The target was phosphoserine phosphatase from Kingella kingae.

Target sequence: MEHNILIHVTPQYRAADSDIIQSRFAFSYKIKIENRSDEIITLRTRTWKITDACGNIENVHGVGVVGEQPTLYSGDCFEYQSGTQLDTPWGSMEGQYEFETSWGGRIEVVIPRFELKSDILPQ

Starting minibinder sequence: MVEVLAMRRDGEVIVFYLELDGEVYKIPARRLPNGDVKYDIKNIKTGEPVERFETFDKLAAEMEELLDEIEAGELKVSDYAMNVSDLE

Structure prediction before any mutation:
């Protein structure tokens, strides 16, 4: 599981993109992927499990991130930002990336659970 | 082994009914315009989500493969439609 590939996540509530009256809570998250392994890796897919405050779960599977399948040499970093919308003022995300190595192998890297929290709790 | 029991089309959503280890799971799934797949997996008897990662992973992988085959024209949803009423 651990292959010296580090995942850093910085979530942020987006008040300007939210509509509290309609129960739409917008969040962004910045992700930094650092390849500290000796492998050359290419990001192929991502899977997210998104859980809201009511325990409702939505899963997402897709190719790449933000339209890219970056290749990271040893020591490279790739950083991107994306977002999601919840129906509740807080929730969480967790998931995994699938990377392909230069020799054709596949590696799964866990994205640890992180919290999505708004600045304002609805009544 | 994951077994396909039934499928039905509900607009943009395809609902898969898959069996694994004696349990039946209902998996509504749809492909978004950007190519992502959104889905849920629930035990049909209890309505509860799958807690074990290995079980979830196997079901999701089978659903994704089936969706690809349907979209490629290699599998027809209608071939599995007649069994749905028996599952619920």
């Amino acid at each position: 599981m651990e292959h010296n590939i580090l995942i850093h996540v910085t979530p942020q509530y987006r008040a300007a993109d939210s509509d509290i009256i309609q129960s739409r809570f917008a969040f962004s998250y910045k992700i930094k992927i650092e390849n500290r392994s000796d492998e050359i890796i290419t990001l192929r897919t991502r899977t997210w499990k998104i859980t809201d405050a009511c325990g409702n779960i939505e899963n997402v599977h897709g190719v790449g991130v933000v339209g890219e399948q970056p290749t990271l040499y040893s020591g490279d970093c790739f950083e991107y930002q994306s977002g999601t919308q919840l129906d509740t003022p807080w929730g969480s995300m967790e998931g995994q990336y699938e990377f392909e190595t230069s020799w054709g192998g596949r590696i799964e890297v866990v994205i640890p659970r992180f919290e999505l929290k708004s600045d304002i709790l609805p009544q | 082994m994951v077994e396909v029991l039934a499928m039905r089309r509900d607009g943009e959503v395809i609902v898969f009914y898959l069996e694994l280890d004696g349990e039946v799971y209902k998996i509504p799934a749809r492909r978004l315009p950007n190519g992502d797949v959104k889905y849920d997996i629930k035990n049909i008897k209890t309505g509860e989500p799958v807690e074990r990662f290995e079980t979830f992973d196997k079901l999701a992988a089978e659903m994704e493969e089936l969706l690809d085959e349907i979209e490629a024209g290699e599998l027809k949803v209608s071939d599995y439609a007649m069994n749905v009423s028996d599952l619920e």

Structures and outcomes alike were computed rather than measured, with each effect read from a comparison of predicted interfaces.

## Mutant 1: D36T, E64K

Binder D36, on strand 4, formed a salt bridge with target R46 and lay against target V60. Binder E64, on helix 1, rested on target H61. Scoring D36T with E64K suggested poorer predicted binding, so the starting design remained the running best. The mutant could not be placed reliably on the target. Losing the salt bridge may have hurt, but the two effects were not separated.

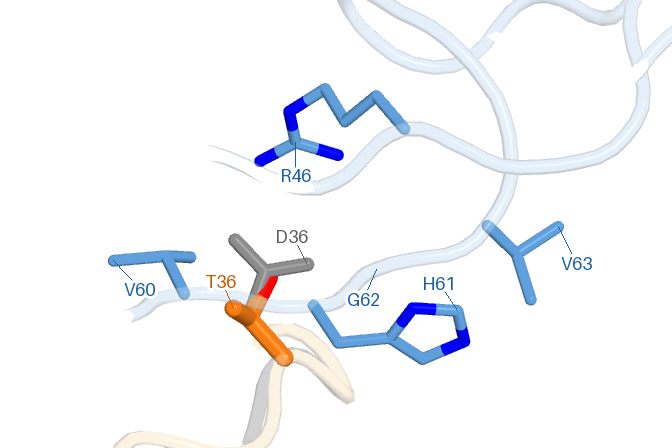
D36T overlaid on the earlier design's pose, with the old side chain gray, the new one orange, and target R46, V60 and H61 blue. Throughout, dashed lines are the polar contacts of just the one model drawn; the description keeps to bonds found in a majority of the models.

## Mutant 2: D57N

Binder D57, on helix 1, sat near the like charge of target E108. In the D57N mutant, predicted recognition of the target about equalled that of the running best, and the edit was not kept. The asparagine only grazed target Q96 and E108. Relieving the repulsion apparently offered little.

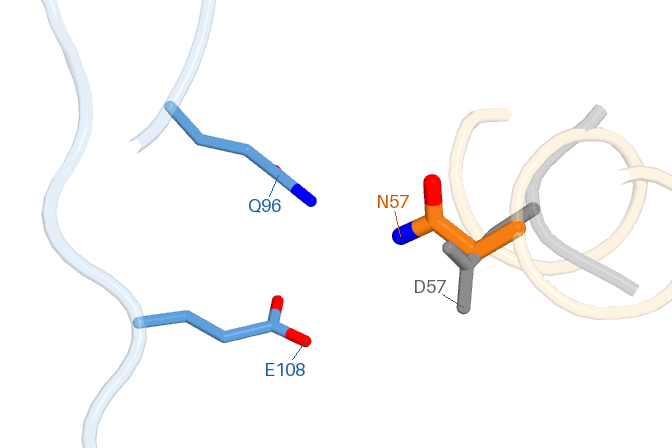
D57N beside target Q96 and E108.

## Mutant 3: E64D

E64D shortened the binder side chain resting on target H61. Judged against the running best, the mutant's modelled hold was looser, and it was dropped. No dependable binding geometry emerged, so the contacts did not explain the loss.

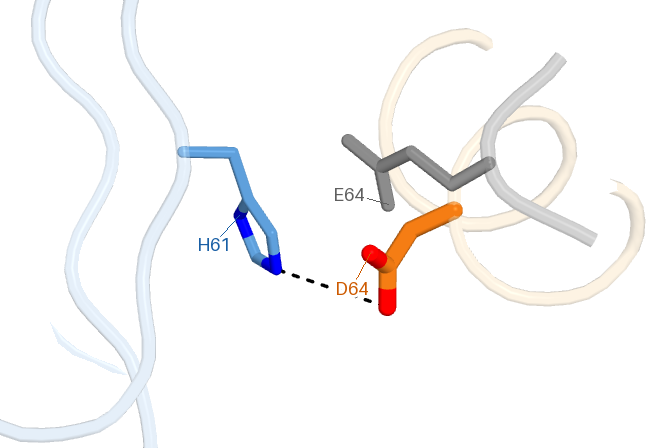
E64D beside target H61.

## Mutant 4: D57G

D57G removed the binder carboxylate near target E108. The binder ended up binding worse in the prediction, and the edit was set aside. Its placement was uncertain. Glycine may have destabilized helix 1, outweighing any relief from repulsion.

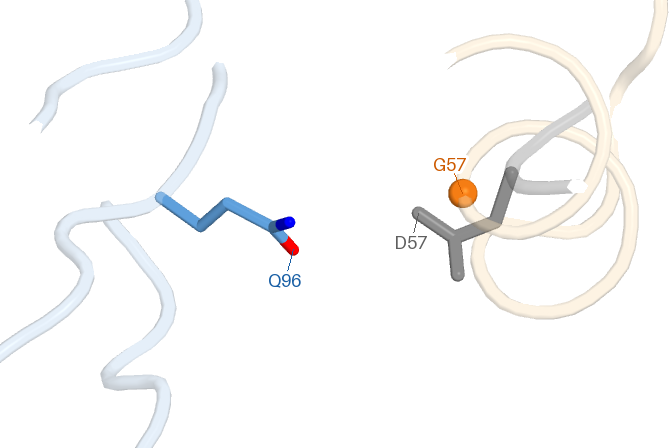
D57G beside target Q96.

## Mutant 5: Y39N

Binder Y39, on strand 4, lay against target N59 and hydrogen-bonded to it through the backbone. Once evaluated, the Y39N binder was predicted to bind more weakly than the running best and was not kept. Its contacts were unresolved. In this design, the aromatic ring may have helped steady the pairing between binder and target strands.

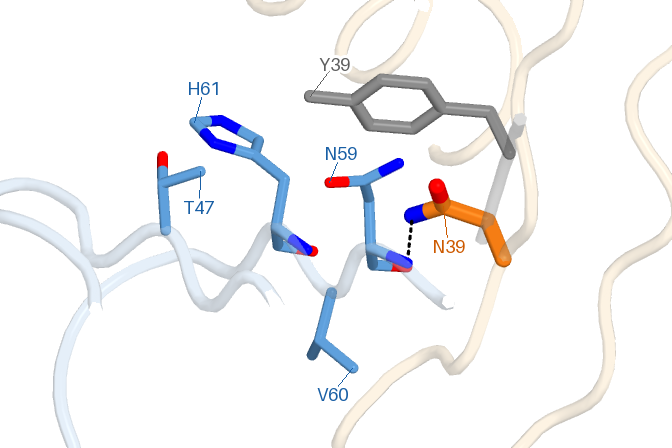
Y39N with target T47, N59, V60 and H61.

## Mutant 6: D36E, V37A

D36E lengthened the binder's partner for target R46, while V37A trimmed a strand 4 residue whose backbone paired with that of target H61. The predicted affinity trailed that of the running best, and neither edit was retained. No convincing complex was modelled. Altered salt-bridge geometry or alanine's weaker strand preference could have been responsible.

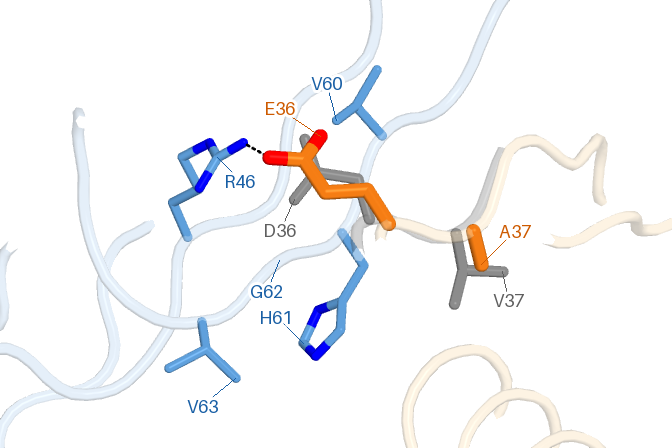
D36E and V37A with target R46, V60 and H61.

## Mutant 7: Y39K, P49Y

Binder Y39 contacted target N59, whereas binder P49, in a loop, had no consistent target contact. Scoring Y39K with P49Y pointed to poorer predicted binding, so the running best stood. New contacts could not be assigned. Losing the ring beside target N59 was a plausible cause, though neither edit was tested alone.

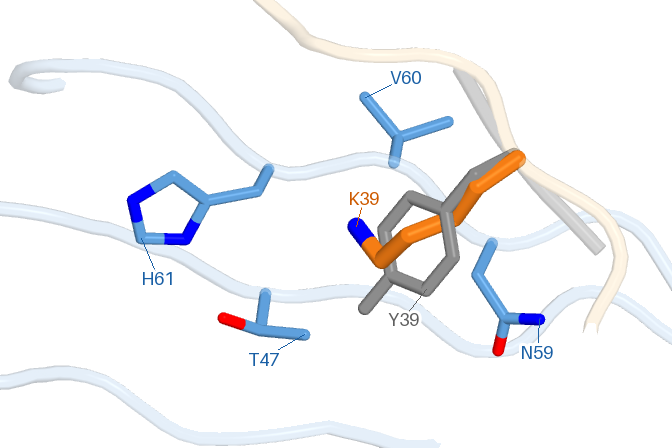
Y39K overlaid on the earlier design's pose, with target T47, N59, V60 and H61.

## Mutant 8: D36W

D36W put a bulky aromatic where the binder's aspartate had met target R46 and V60. In this mutant, computed recognition was poorer than in the running best, and the edit was dropped. The binder had no well-defined placement. Tryptophan could not form the salt bridge and may also have crowded the site.

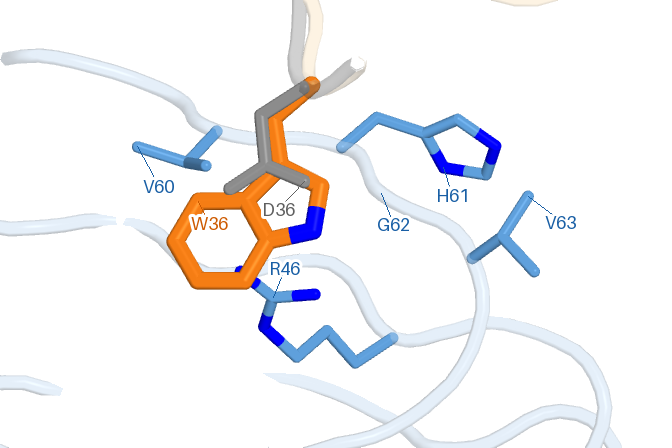
D36W overlaid on the earlier design's pose, with target R46, V60 and H61.

## Mutant 9: G11K

Binder G11 lay in a loop without lasting target contact. Against the running best, the G11K mutant's predicted hold was looser, and it was discarded. The complex was too uncertain for contacts to explain this. The loop may have needed backbone angles that glycine adopts more easily.

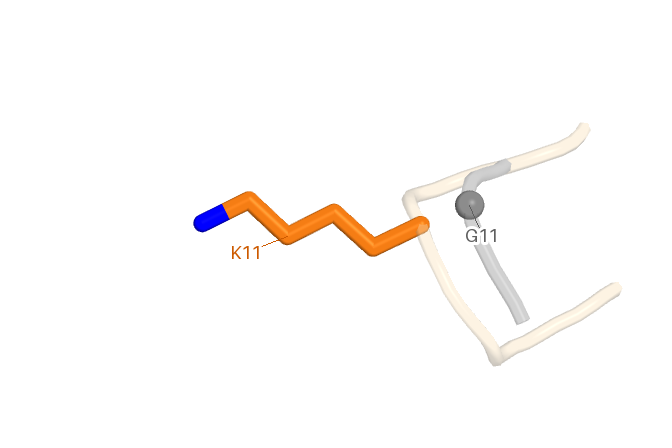
G11K, with no target residue close enough to draw.

## Mutant 10: D57Q

D57Q replaced the binder acid near target E108 with a longer, neutral amide. This binder ended up with worse predicted binding and was not kept. No trustworthy arrangement emerged. Since asparagine had been tolerated, side-chain length seemed a likelier cause than loss of charge.

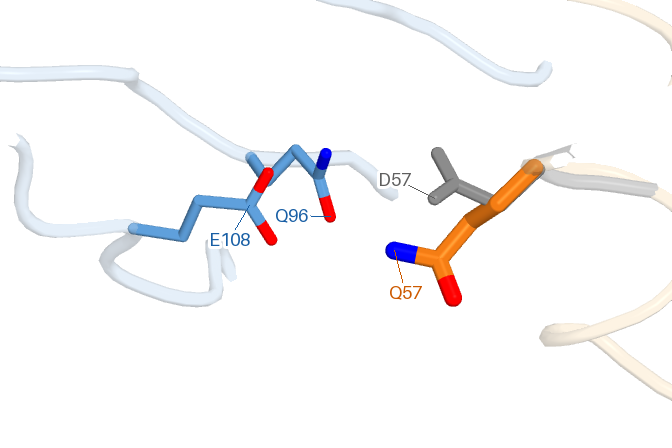
D57Q overlaid on the earlier design's pose, with target Q96 and E108.

## Mutant 11: P49Y, R52D

Binder loop residues P49 and R52 both lacked a consistent target contact. Evaluated with P49Y and R52D, the binder was predicted to bind far more strongly than the running best, and both edits were carried forward.

Binder Y49 lay against target I57 and hydrogen-bonded to its backbone, while binder D52 found no regular partner. Tyrosine probably extended the interface, its ring covering a hydrophobic side chain and its hydroxyl offering a polar bond. R52D might have helped indirectly through charge or loop shape, so the gain belonged to the pair.

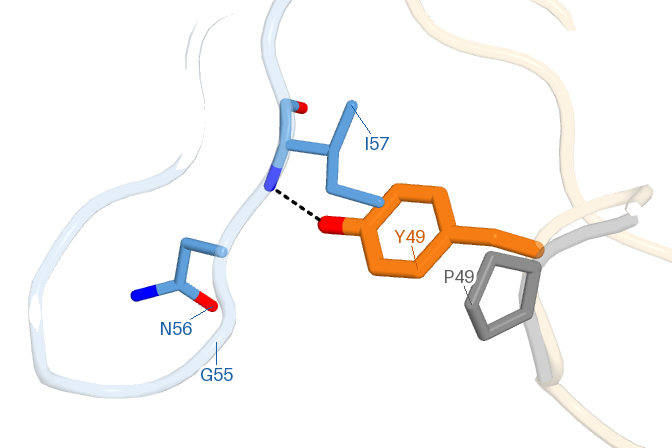
P49Y with target G55, N56 and I57.

## Mutant 12: Y49M

Y49M replaced the binder tyrosine that contacted target I57 and bonded to its backbone. The expected affinity fell far behind that of the running best, so tyrosine stayed. The mutant had no reliable position on the target. Because binder D52 was still present, this showed that the tyrosine mattered in its own right. Flexible methionine probably could not stand in for the ring and hydroxyl.

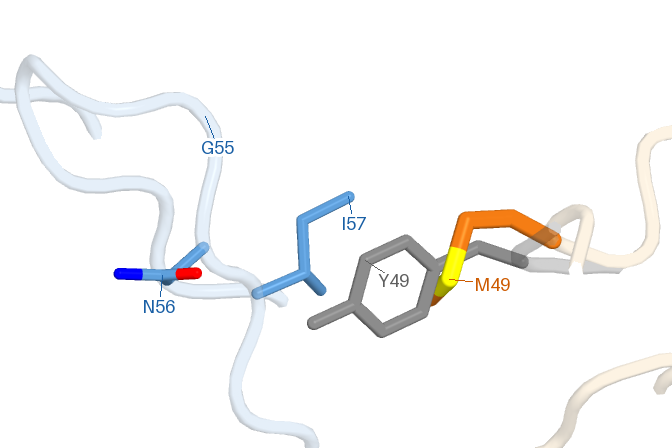
Y49M with target G55, N56 and I57.

## Mutant 13: F53K

Binder F53, on helix 1, made no persistent contact with the target. Scoring F53K suggested better predicted binding, and the edit joined the running best. Binder K53 formed a salt bridge with target E108. The long, positive side chain likely helped by pairing with an acid that had faced a like charge in the starting design.

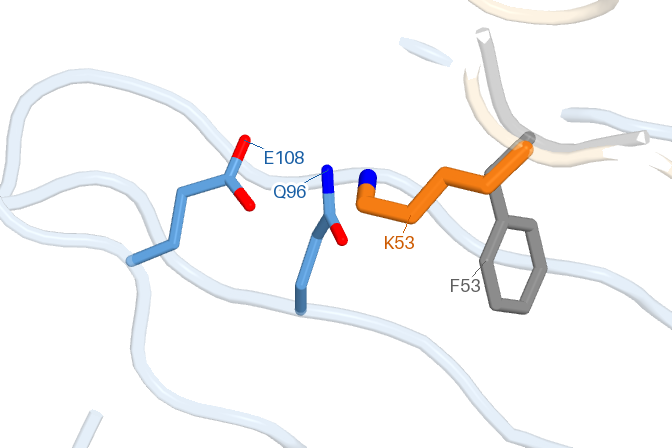
F53K beside target Q96 and E108.

## Mutant 14: E64S

Binder E64 leaned on target H61. In the E64S mutant, modelled recognition roughly matched that of the running best, and glutamate was retained. Serine made no regular target contact, suggesting that this packing was dispensable here. The earlier loss with E64D may have reflected aspartate's poor fit in a helix, or a less forgiving starting interface.

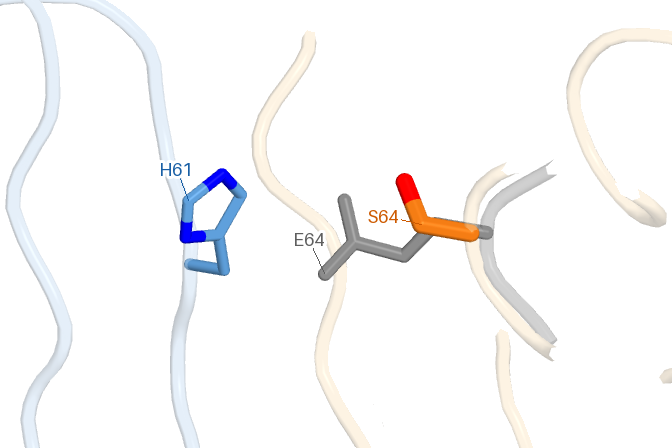
E64S beside target H61.

## Mutant 15: Y39N, F56S

Binder Y39 on strand 4 and F56 on helix 1 both pressed against target N59. Judged against the running best, the predicted hold with Y39N and F56S was neither clearly firmer nor looser, and neither edit was adopted.

Binder N39 kept the backbone pairing and made a hydrogen bond to target N59, while binder S56 lost contact. Binder Y49 traded its bond to the target I57 backbone for one to target N56. Y39N alone had hurt the starting design, so the contacts added since may have cushioned the loss of both rings, although compensation by F56S was not excluded.

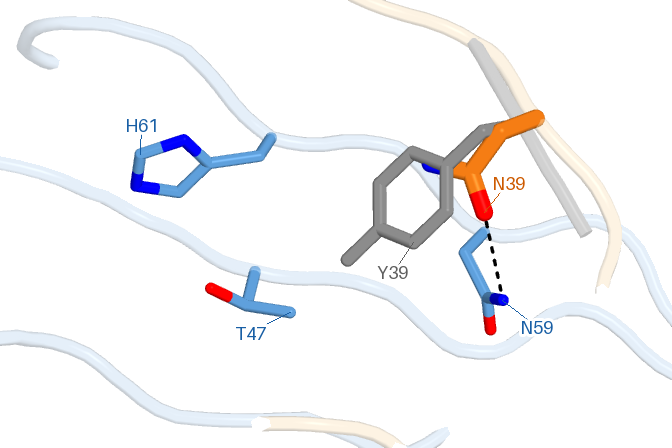
Y39N with target T47, N59 and H61.

## Mutant 16: V37I

Binder V37 shared a backbone hydrogen bond with target H61. As for V37I, the binder was predicted to bind about as well as before, and valine stayed. Isoleucine preserved the bond, though binder E64 no longer rested on target H61. Both β-branched residues favor strands, which probably made them interchangeable at a backbone contact.

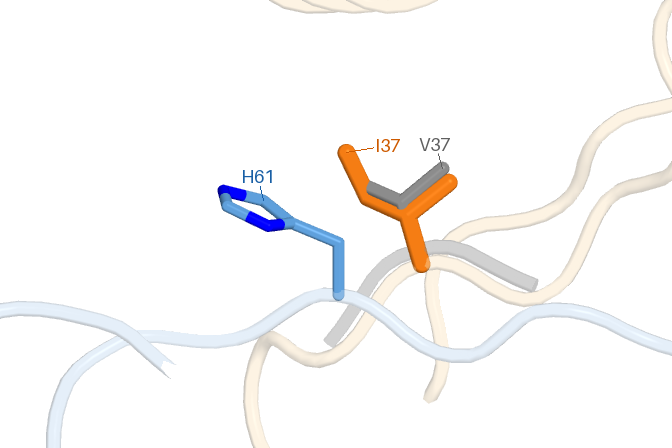
V37I beside target H61.

## Mutant 17: D40S

Binder D40, on strand 4, only brushed target I57 and N59. On evaluation, the D40S binder was expected to bind more strongly than the running best, and the edit was kept. Serine touched the same residues just as lightly, so contacts did not explain the gain. Removing a negative charge near the strand bearing target E58 was one possible reason.

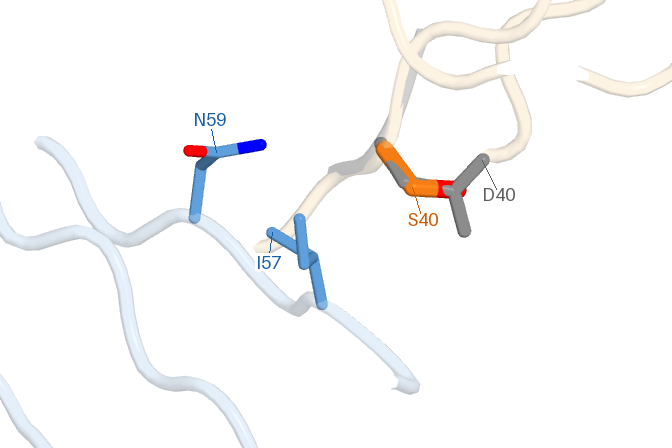
D40S beside target I57 and N59.

## Final design

The overall best carried D40S, P49Y, R52D and F53K. Its interface was confidently modelled, and its predicted binding was far better than that of the start.

Final sequence: MVEVLAMRRDGEVIVFYLELDGEVYKIPARRLPNGDVKYSIKNIKTGEYVEDKETFDKLAAEMEELLDEIEAGELKVSDYAMNVSDLE

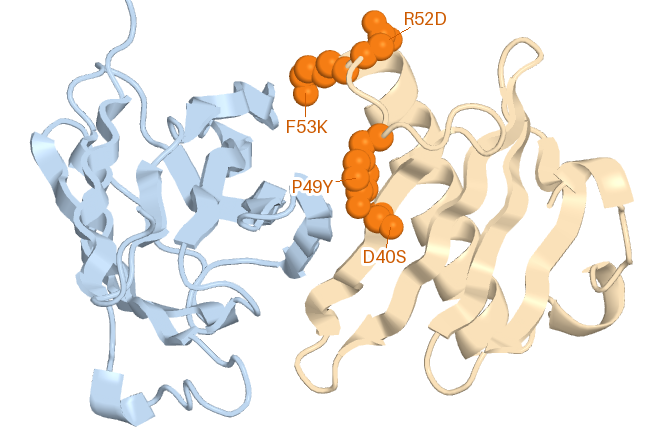
The final complex, with the target pale blue, the binder pale orange, and side chains that differ from the start as orange spheres.

## What the predictions favored

The predictions favored a binder strand paired with the target's, with binder V37 and Y39 bonded to the backbones of target H61 and N59. Valine or isoleucine suited binder position 37, tyrosine was the safer choice at 39, and serine outdid aspartate at 40.

Complementary charges surrounded this pairing: binder D36 met target R46, binder R30 and K38 met target E58, and binder K53 met target E108. Of these, binder K53 brought a gain on its own, while R30 and K38 were never varied. Binder position 49 called for tyrosine, which covered target N56 and I57 and bonded to the I57 backbone.

On the binder, the predictions argued against methionine at 49, tryptophan at 36, glycine or glutamine at 57, aspartate at 64 and lysine at 11. Packing by binder Y39, F56 and E64 appeared more negotiable once Y49, D52 and K53 were in place.